Editing a nanobody against the Campylobacter toxin YafQ

The surface this binder covers is a patch of short helices, strands and loops, where aromatic rings and prolines lie among charged side chains. It belongs to a YafQ family toxin from a Campylobacter type II toxin-antitoxin system. Every structure and binding outcome here comes from computation, and none is measured.

Target sequence: MSREILFTKSYKKDIKKYKNKPEILKEINEVINKLARDEVLEPRFFDHQLKGNESEFRECHIKPDLLLKYKKNDVLFILIAVRLGLHSQIF

Starting nanobody: QVQLVESGGGLVQAGGSLRLSCAASGFSISTSFVYWYRQAPGKEREWVAAINTFTGDTRYADSVKGRFTISRDNAKNTVYLQMNSLKPEDTAVYYCNVDPSTAYTPSRIYWGQGTQVTVSA

The predicted pose of the binder on its target:
């Protein structure tokens, strides 16, 4: 059973930086699809809940320096891809 | 030119400690996913520990949590696995695996040759 996947306006802007990089686009999409299937991410993704007033969001690492910020809504059964960016840009 | 060299393995009695090293040359380990795997005879290779050397974040398999510590020294281009409270079931060849690919810089994944750890009862 797979969640419906929604992309924020910010994510749609973020992903444009990678439009000509098919290998990383494939990796990003594979991680998003795993999350949509509620698969447990491998340890290398360092998946974790954000702190403070961002505690509704989670974050994982596609690359050591590349982060995916996301949120799951269990009532609507959706996965929201919120932001994608370099660690220095998000952190 | 690119090389990963594991060291620090050996024979140790149960309850003992060893520190494994994974030293890289020919590339920087400072923005990498680095893993330790182990393989006992007749078994599949299993993941043991991971570190994101860029952030310092770590993860451990349940079987080693609390006993093993993965760490990095980016200045020495080296990742370590400190293994405490060793048990006979920790006996295996331990492999270092490094993925130095970044957001914009693709790279191949590198494996070390492995170092033997033997824990006697």
């Amino acid at each position: 059973m797979s969640r419906e996947i929604l992309f924020t306006k910010s994510y749609k802007k973020d992903i444009k930086k990678y439009k000509n990089k098919p290998e990383i686009l494939k990796e990003i999409n594979e991680v998003i699809n795993k999350l949509a299937r509620d698969e447990v991410l491998e340890p290398r993704f360092f998946d974790h809940q954000l702190k403070g007033n961002e505690s509704e969001f989670r974050e994982c690492h596609i690359k050591p320096d590349l982060l995916l910020k996301y949120k799951k809504n269990d009532v609507l059964f959706i996965l929201i891809a919120v932001r994608l960016g370099l660690h220095s840009q998000i952190f | 030119q690119v090389q990963l060299v594991e060291s620090g393995g050996g024979l140790v009695q149960a309850g003992g400690s060893l520190r494994l090293s994974c030293a890289a040359s020919g590339f920087s380990i400072s923005t990498s996913f680095v893993y330790w795997y182990r393989q006992a005879p007749g078994k599949e290779r299993e993941w043991v520990a991971a570190i994101n050397t860029f952030t310092g974040d770590t993860r451990y398999a349940d079987s080693v949590k609390g006993r093993f510590t993965i760490s990095r020294d980016n200045a020495k281009n080296t990742v370590y696995l400190q293994m405490n409270s060793l048990k006979p079931e920790d006996t295996a060849v331990y492999y270092c695996n490094v993925d130095p690919s970044t957001a914009y810089t693709p790279s191949r994944i590198y494996w070390g040759q492995g170092t033997q750890v033997t824990v006697s009862a």

Residues are numbered sequentially along each chain, without an antibody numbering scheme. The nanobody meets the target through its three variable loops, CDR1, CDR2 and CDR3, and through framework Trp47. Each trial makes one edit to the working design, the best so far, and is compared with it.

Trial 1. Would S101W, in CDR3, compromise the binder's hold on the target?

Prediction: Yes, the hold likely weakens, and the edit is dropped. Binder Ser101 rests against target Lys63, whereas the tryptophan variant cannot be placed reliably. A ring can pack along a lysine, but one this large may not fit here.

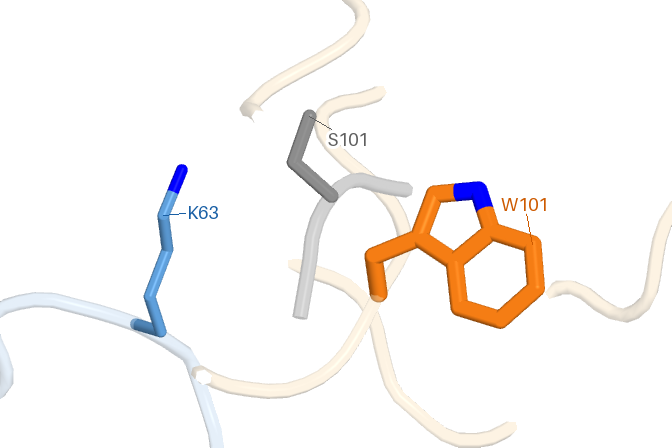
S101W beside target Lys63, with the old side chain gray, the new one orange and target residues blue, as in all the close-ups. Throughout, dashed lines are the polar contacts of just the one model drawn; the text follows the consensus of the predictions, so the two can differ.

Trial 2. Is T31L, in CDR1, worth making?

Prediction: Probably not; binding is expected to fall, so Thr31 stays. This binder threonine lies against target Pro64 and Asp65. Leucine is longer and has no hydroxyl, perhaps a poor match beside a charged aspartate, though the variant's position on the target is uncertain.

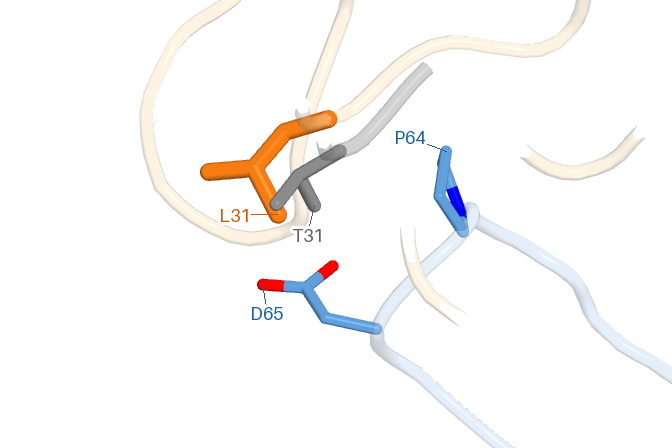
T31L with target Pro64 and Asp65.

Trial 3. If the binder carried T55N in CDR2, would it bind more strongly?

Prediction: No, binding would weaken, and the edit is set aside. Binder Thr55 only grazes target His61, Pro64 and His87. The longer amide of asparagine may crowd this edge, but there is no dependable model of the complex to confirm it.

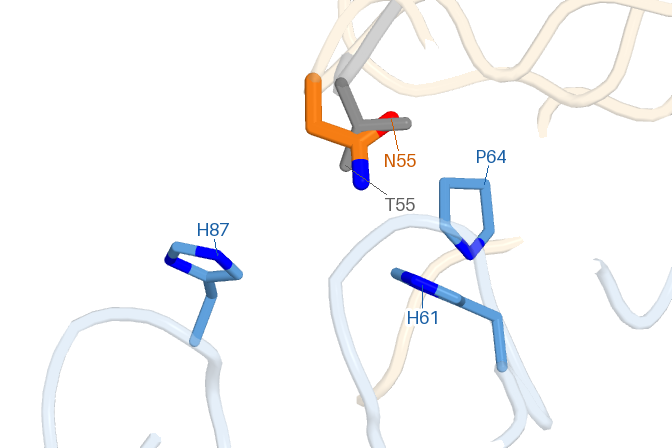
T55N with target His61, Pro64 and His87.

Trial 4. Does T55A impair binding?

Prediction: No; binding is left about intact, and the working design keeps threonine. Alanine still brushes target His61 and His87 but no longer reaches Pro64, while binder Asp57 gains a hydrogen bond to His61. Threonine's extra atoms seem to bring little net benefit.

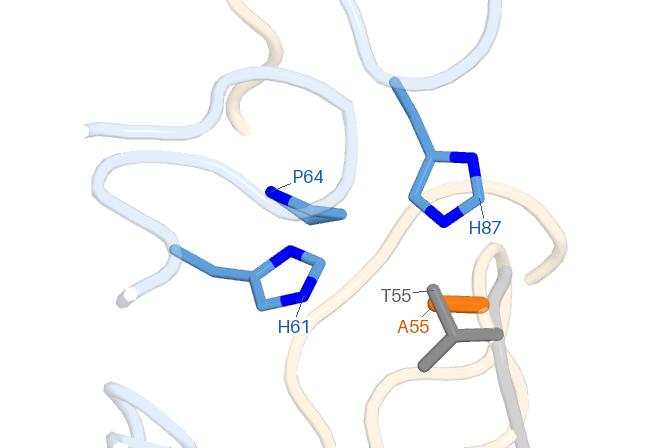
T55A with target His61, Pro64 and His87.

Trial 5. Does S32Y, in CDR1, make the binder bind better?

Prediction: No, it binds worse, so Ser32 remains. The binder's serine makes only glancing contact with target Pro64, and the tyrosine variant has no well-defined placement. The ring may disturb the loop rather than add useful surface.

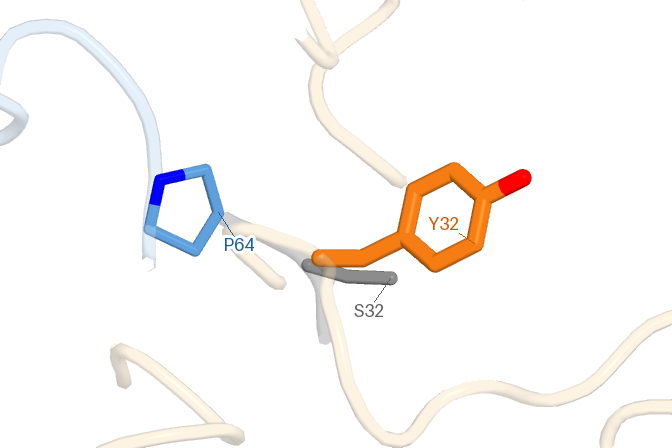
S32Y beside target Pro64.

Trial 6. Would F33E, in CDR1, loosen the binder's hold?

Prediction: Yes, it likely would, and the edit is discarded. Binder Phe33 sits centrally, against target Phe46, His61, Ile62, Lys63 and Pro64. The glutamate variant cannot be positioned with confidence. Replacing the ring plausibly sacrifices nonpolar packing and puts a charge where water has little access.

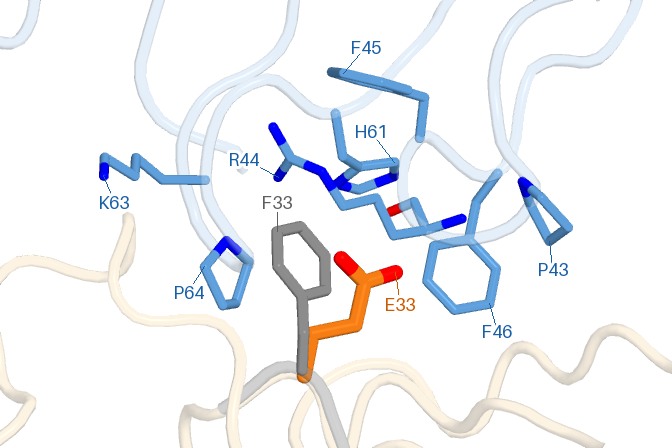
F33E, with the variant laid onto the earlier design's pose, among target Pro43, Arg44, Phe45, Phe46, His61, Lys63 and Pro64.

Trial 7. Is there anything to gain from R59K, in CDR2?

Prediction: Not for binding; little change is expected, and Arg59 stays. The binder's arginine lies against target Pro43 and Phe46 and hydrogen-bonds to the backbone of Phe46 and Asp47. Lysine keeps a long, positive side chain, but its placement is too uncertain to say which contacts survive.

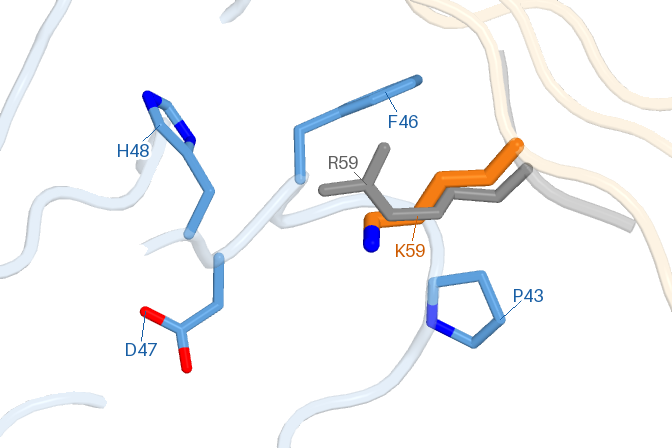
R59K with target Pro43, Phe46, Asp47 and His48.

Trial 8. With D57V in CDR2, would binding get stronger?

Prediction: No, it would stay about the same, so the edit is not kept. Binder Asp57 leans on target Phe46. A nonpolar valine might seem a better partner for that ring, yet no advantage appears, and the variant's contacts remain unresolved.

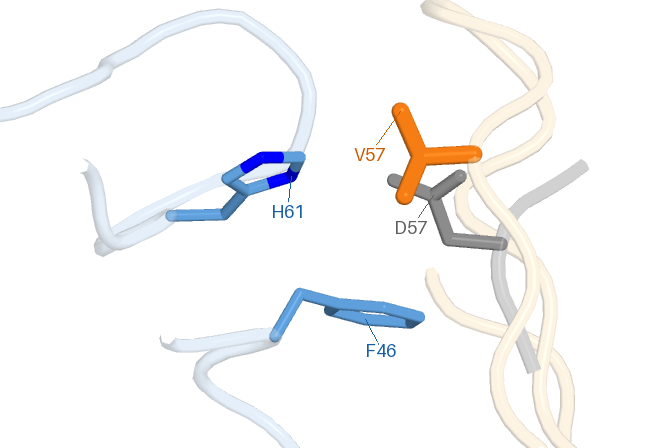
D57V with target Phe46 and His61.

Trial 9. Does T55S, in CDR2, impair binding?

Prediction: No, it improves binding greatly, and Ser55 enters the working design. Of threonine's three light contacts, serine keeps only target His61. Elsewhere, binder Phe33 gains packing on target Arg44, and binder Tyr35 meets Pro43 and hydrogen-bonds to the Arg44 backbone, while binder Phe54 leaves target His87. Losing a methyl group may let the binder settle differently. Since alanine gives no such gain and asparagine does worse, small size and a hydroxyl may both matter.

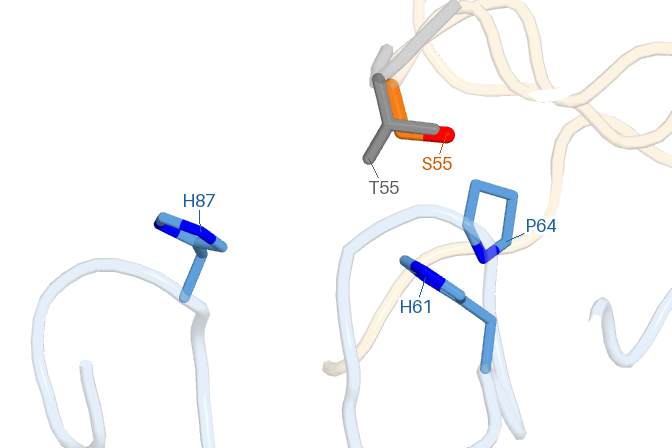
T55S with target His61, Pro64 and His87.

Trial 10. Does F33Y, in CDR1, help the binder bind?

Prediction: No, it binds far worse, and Phe33 is retained. The binder's ring now touches target Arg44, Phe46 and the stretch from His61 to Pro64. Tyrosine adds just a hydroxyl, yet no reliable arrangement emerges. Together with the glutamate result, this suggests a snug site that disfavors polar groups.

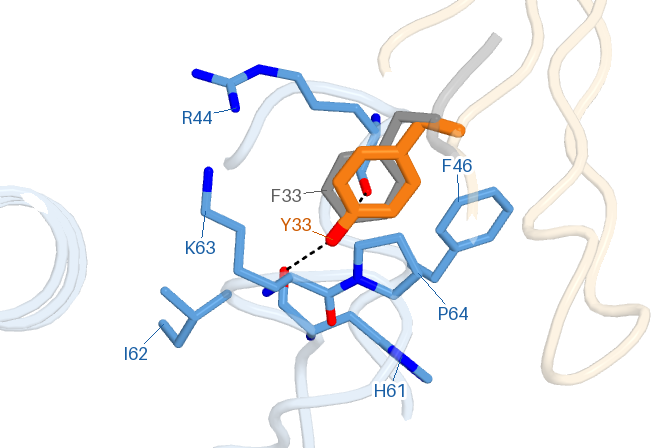
F33Y among target Arg44, Phe46, His61, Ile62, Lys63 and Pro64.

Trial 11. Would A50L, in CDR2, compromise the hold?

Prediction: Unlikely; the hold probably tightens, and Leu50 is carried forward. Binder Ala50 scarcely reaches target Pro43 and Phe46, whereas leucine presses against both and against Arg44, plausibly filling a gap in this version of the interface. Binder Thr102 gains a backbone hydrogen bond to target Lys63. In exchange, binder Tyr35 gives up its newly gained contacts, and binder Asn52 loses a hydrogen bond to target His61.

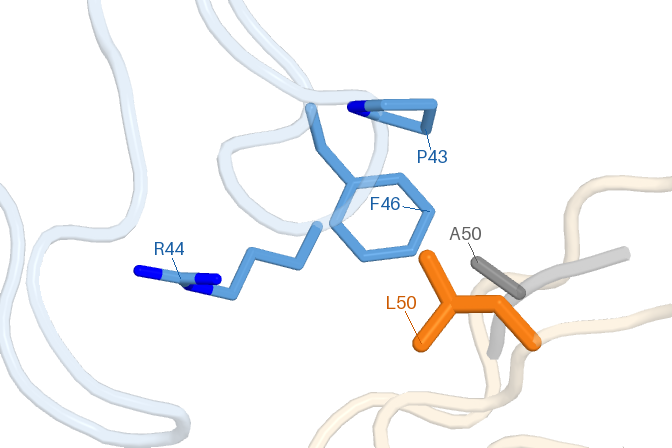
A50L with target Pro43, Arg44 and Phe46.

Trial 12. Is A103G, in CDR3, worthwhile?

Prediction: Probably not; a large fall in binding is expected, so Ala103 stays. The binder's alanine packs against target Leu66, and its backbone hydrogen-bonds to Tyr18 and Asp65. Glycine loses all three and merely brushes target Lys63. Binder Ser101 and Thr105 also lose hydrogen bonds to Lys63, although some new contacts form elsewhere. Glycine has the same backbone groups, so the methyl probably helps hold the loop in position.

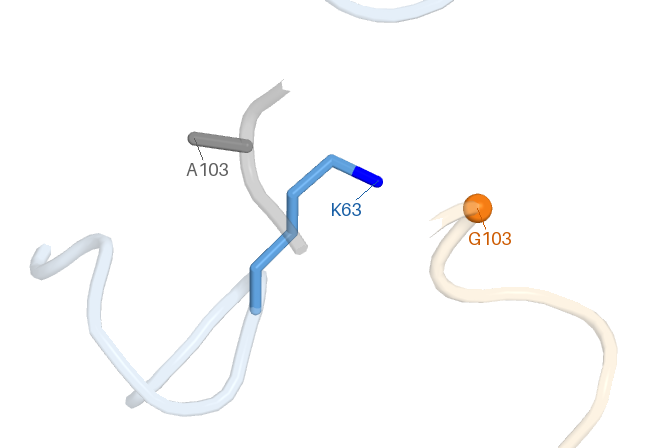
A103G near target Lys63, with the old binder laid onto the new pose.

Trial 13. If the binder carried Y35Q in CDR1, would binding strengthen?

Prediction: Yes, it would, and Gln35 joins the working design. Binder Tyr35 packs against target Arg44 and hydrogen-bonds to it, while glutamine makes only light contact. Binder Ser101 gains packing on target Lys63, and binder Leu50 parts from target Pro43. These contacts do not readily explain the gain, though a slimmer side chain may ease crowding.

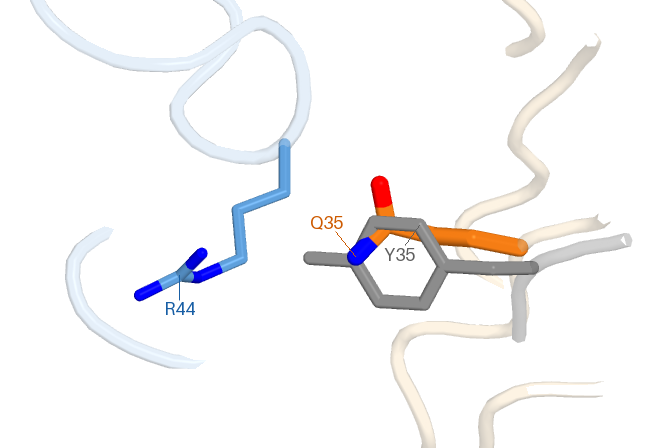
Y35Q beside target Arg44.

Trial 14. Does D57N, in CDR2, impair binding?

Prediction: Yes, severely, and Asp57 is kept. Both side chains rest on target Phe46. Binder Ala103 loses its backbone hydrogen bond to target Tyr18, while binder Leu50 and Tyr104 gain packing on target Pro43 and Lys21, respectively. Lost charge is an incomplete explanation, because uncharged valine is tolerated in the starting design. The size of the drop remains unexplained.

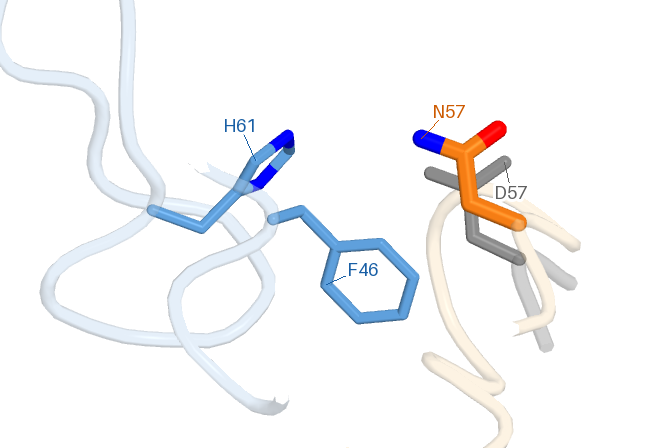
D57N with target Phe46 and His61.

Trial 15. Does S28T, in CDR1, improve binding?

Prediction: No, binding stays about the same, and the working design is unchanged. Neither side chain makes lasting contact with the target, so the added methyl presumably has nothing to act on.

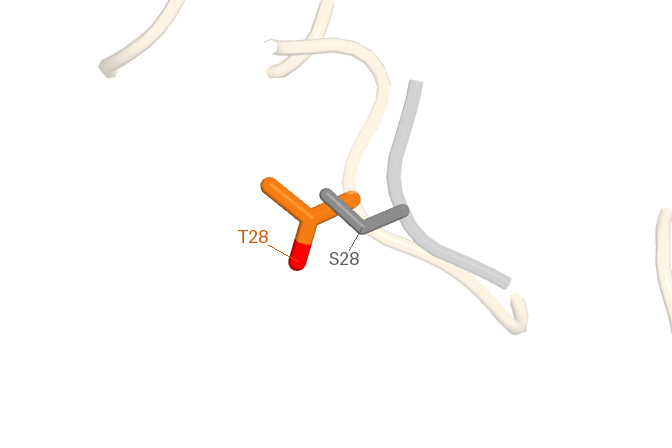
S28T, with no target residue close enough to be drawn.

Trial 16. Would L50A, restoring alanine in CDR2, weaken the hold?

Prediction: Unlikely; the hold probably stays about the same, and Leu50 remains. Binder Leu50 packs against target Arg44 and Phe46, whereas alanine just skims Arg44. Neighbors may compensate: binder Gln35 packs against Arg44, and binder Asp57 and Arg59 gain hydrogen bonds to target His61 and the Asp47 backbone, respectively. Leucine's advantage therefore seems to depend on context, appearing with Tyr35 but not with Gln35.

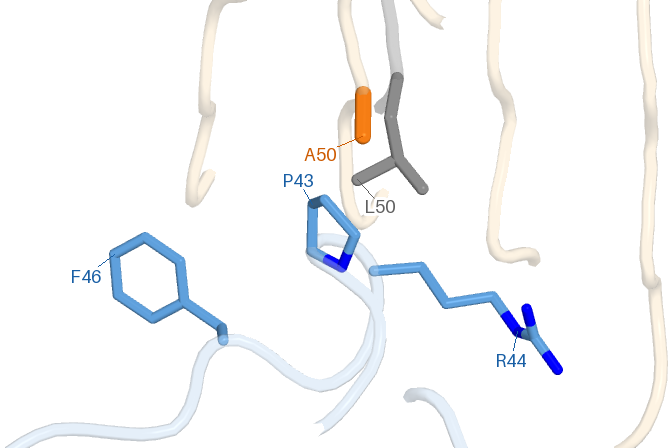
L50A with target Pro43, Arg44 and Phe46.

Trial 17. Is R59D, in CDR2, worth adopting?

Prediction: Not for binding; no real change is expected, so arginine stays. Binder Arg59 now only packs against target Phe46, and aspartate lightly touches that ring and Pro43. With both lysine and aspartate tolerated, neither charge nor length appears decisive here.

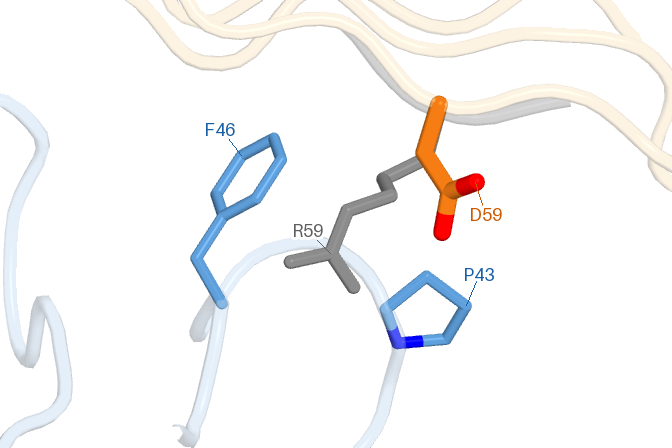
R59D with target Pro43 and Phe46.

Trial 18. With Y104G in CDR3, would the binder bind more strongly?

Prediction: No, binding would weaken, and the edit is dropped. Binder Tyr104 grazes target Lys21, Ile24 and Leu86. Glycine misses Leu86, and the neighboring binder Ala103 loses its backbone hydrogen bond to target Tyr18. As at position 103, glycine may leave the loop too flexible.

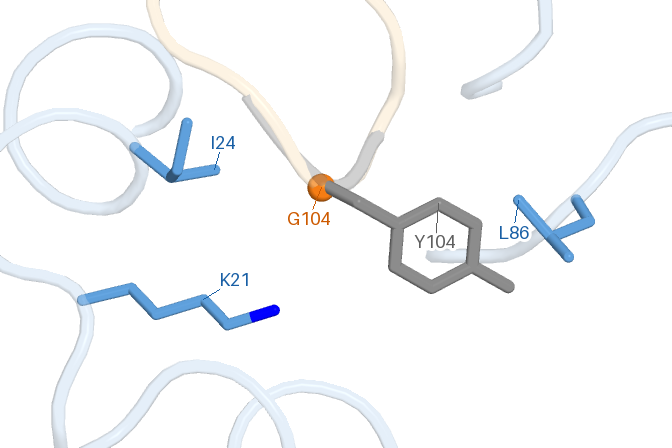
Y104G with target Lys21, Ile24 and Leu86.

The best design overall carries Y35Q, A50L and T55S. It is predicted to bind far better than the starting nanobody, and its interface is modelled with confidence.

Final sequence: QVQLVESGGGLVQAGGSLRLSCAASGFSISTSFVQWYRQAPGKEREWVALINTFSGDTRYADSVKGRFTISRDNAKNTVYLQMNSLKPEDTAVYYCNVDPSTAYTPSRIYWGQGTQVTVSA

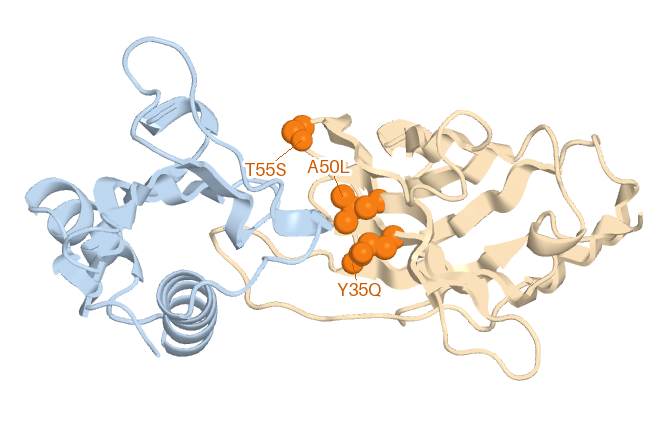
The whole final complex, with the target pale blue, the binder pale orange and side chains that differ from the start as orange spheres.

The predictions favor a binder built around Phe33, its unsubstituted ring set among target Arg44, Phe46 and His61 through Pro64. Binder Thr31, Asn52 and Phe54 surround target Pro64, while binder Trp47 covers target Pro43. In CDR3, they favor Ala103, with its methyl against target Leu66 and its backbone bonded to Tyr18 and Asp65, and Tyr104 beside it. Binder Thr105, Pro106 and Ser107 extend the modelled interface to target Lys63, Glu23 and Glu27, though no trial edits them.

At the edges, the predictions favor a small, hydroxyl-bearing serine at binder position 55, and glutamine over tyrosine at 35 when Leu50 is present. With Gln35 in place, leucine and alanine serve about equally at 50, and positions 28 and 59 accept the changes tried. The predictions argue against glutamate or tyrosine at 33, the bulkier side chains tried at 31, 32 and 101, asparagine at 55 or 57, and glycine at 103 or 104.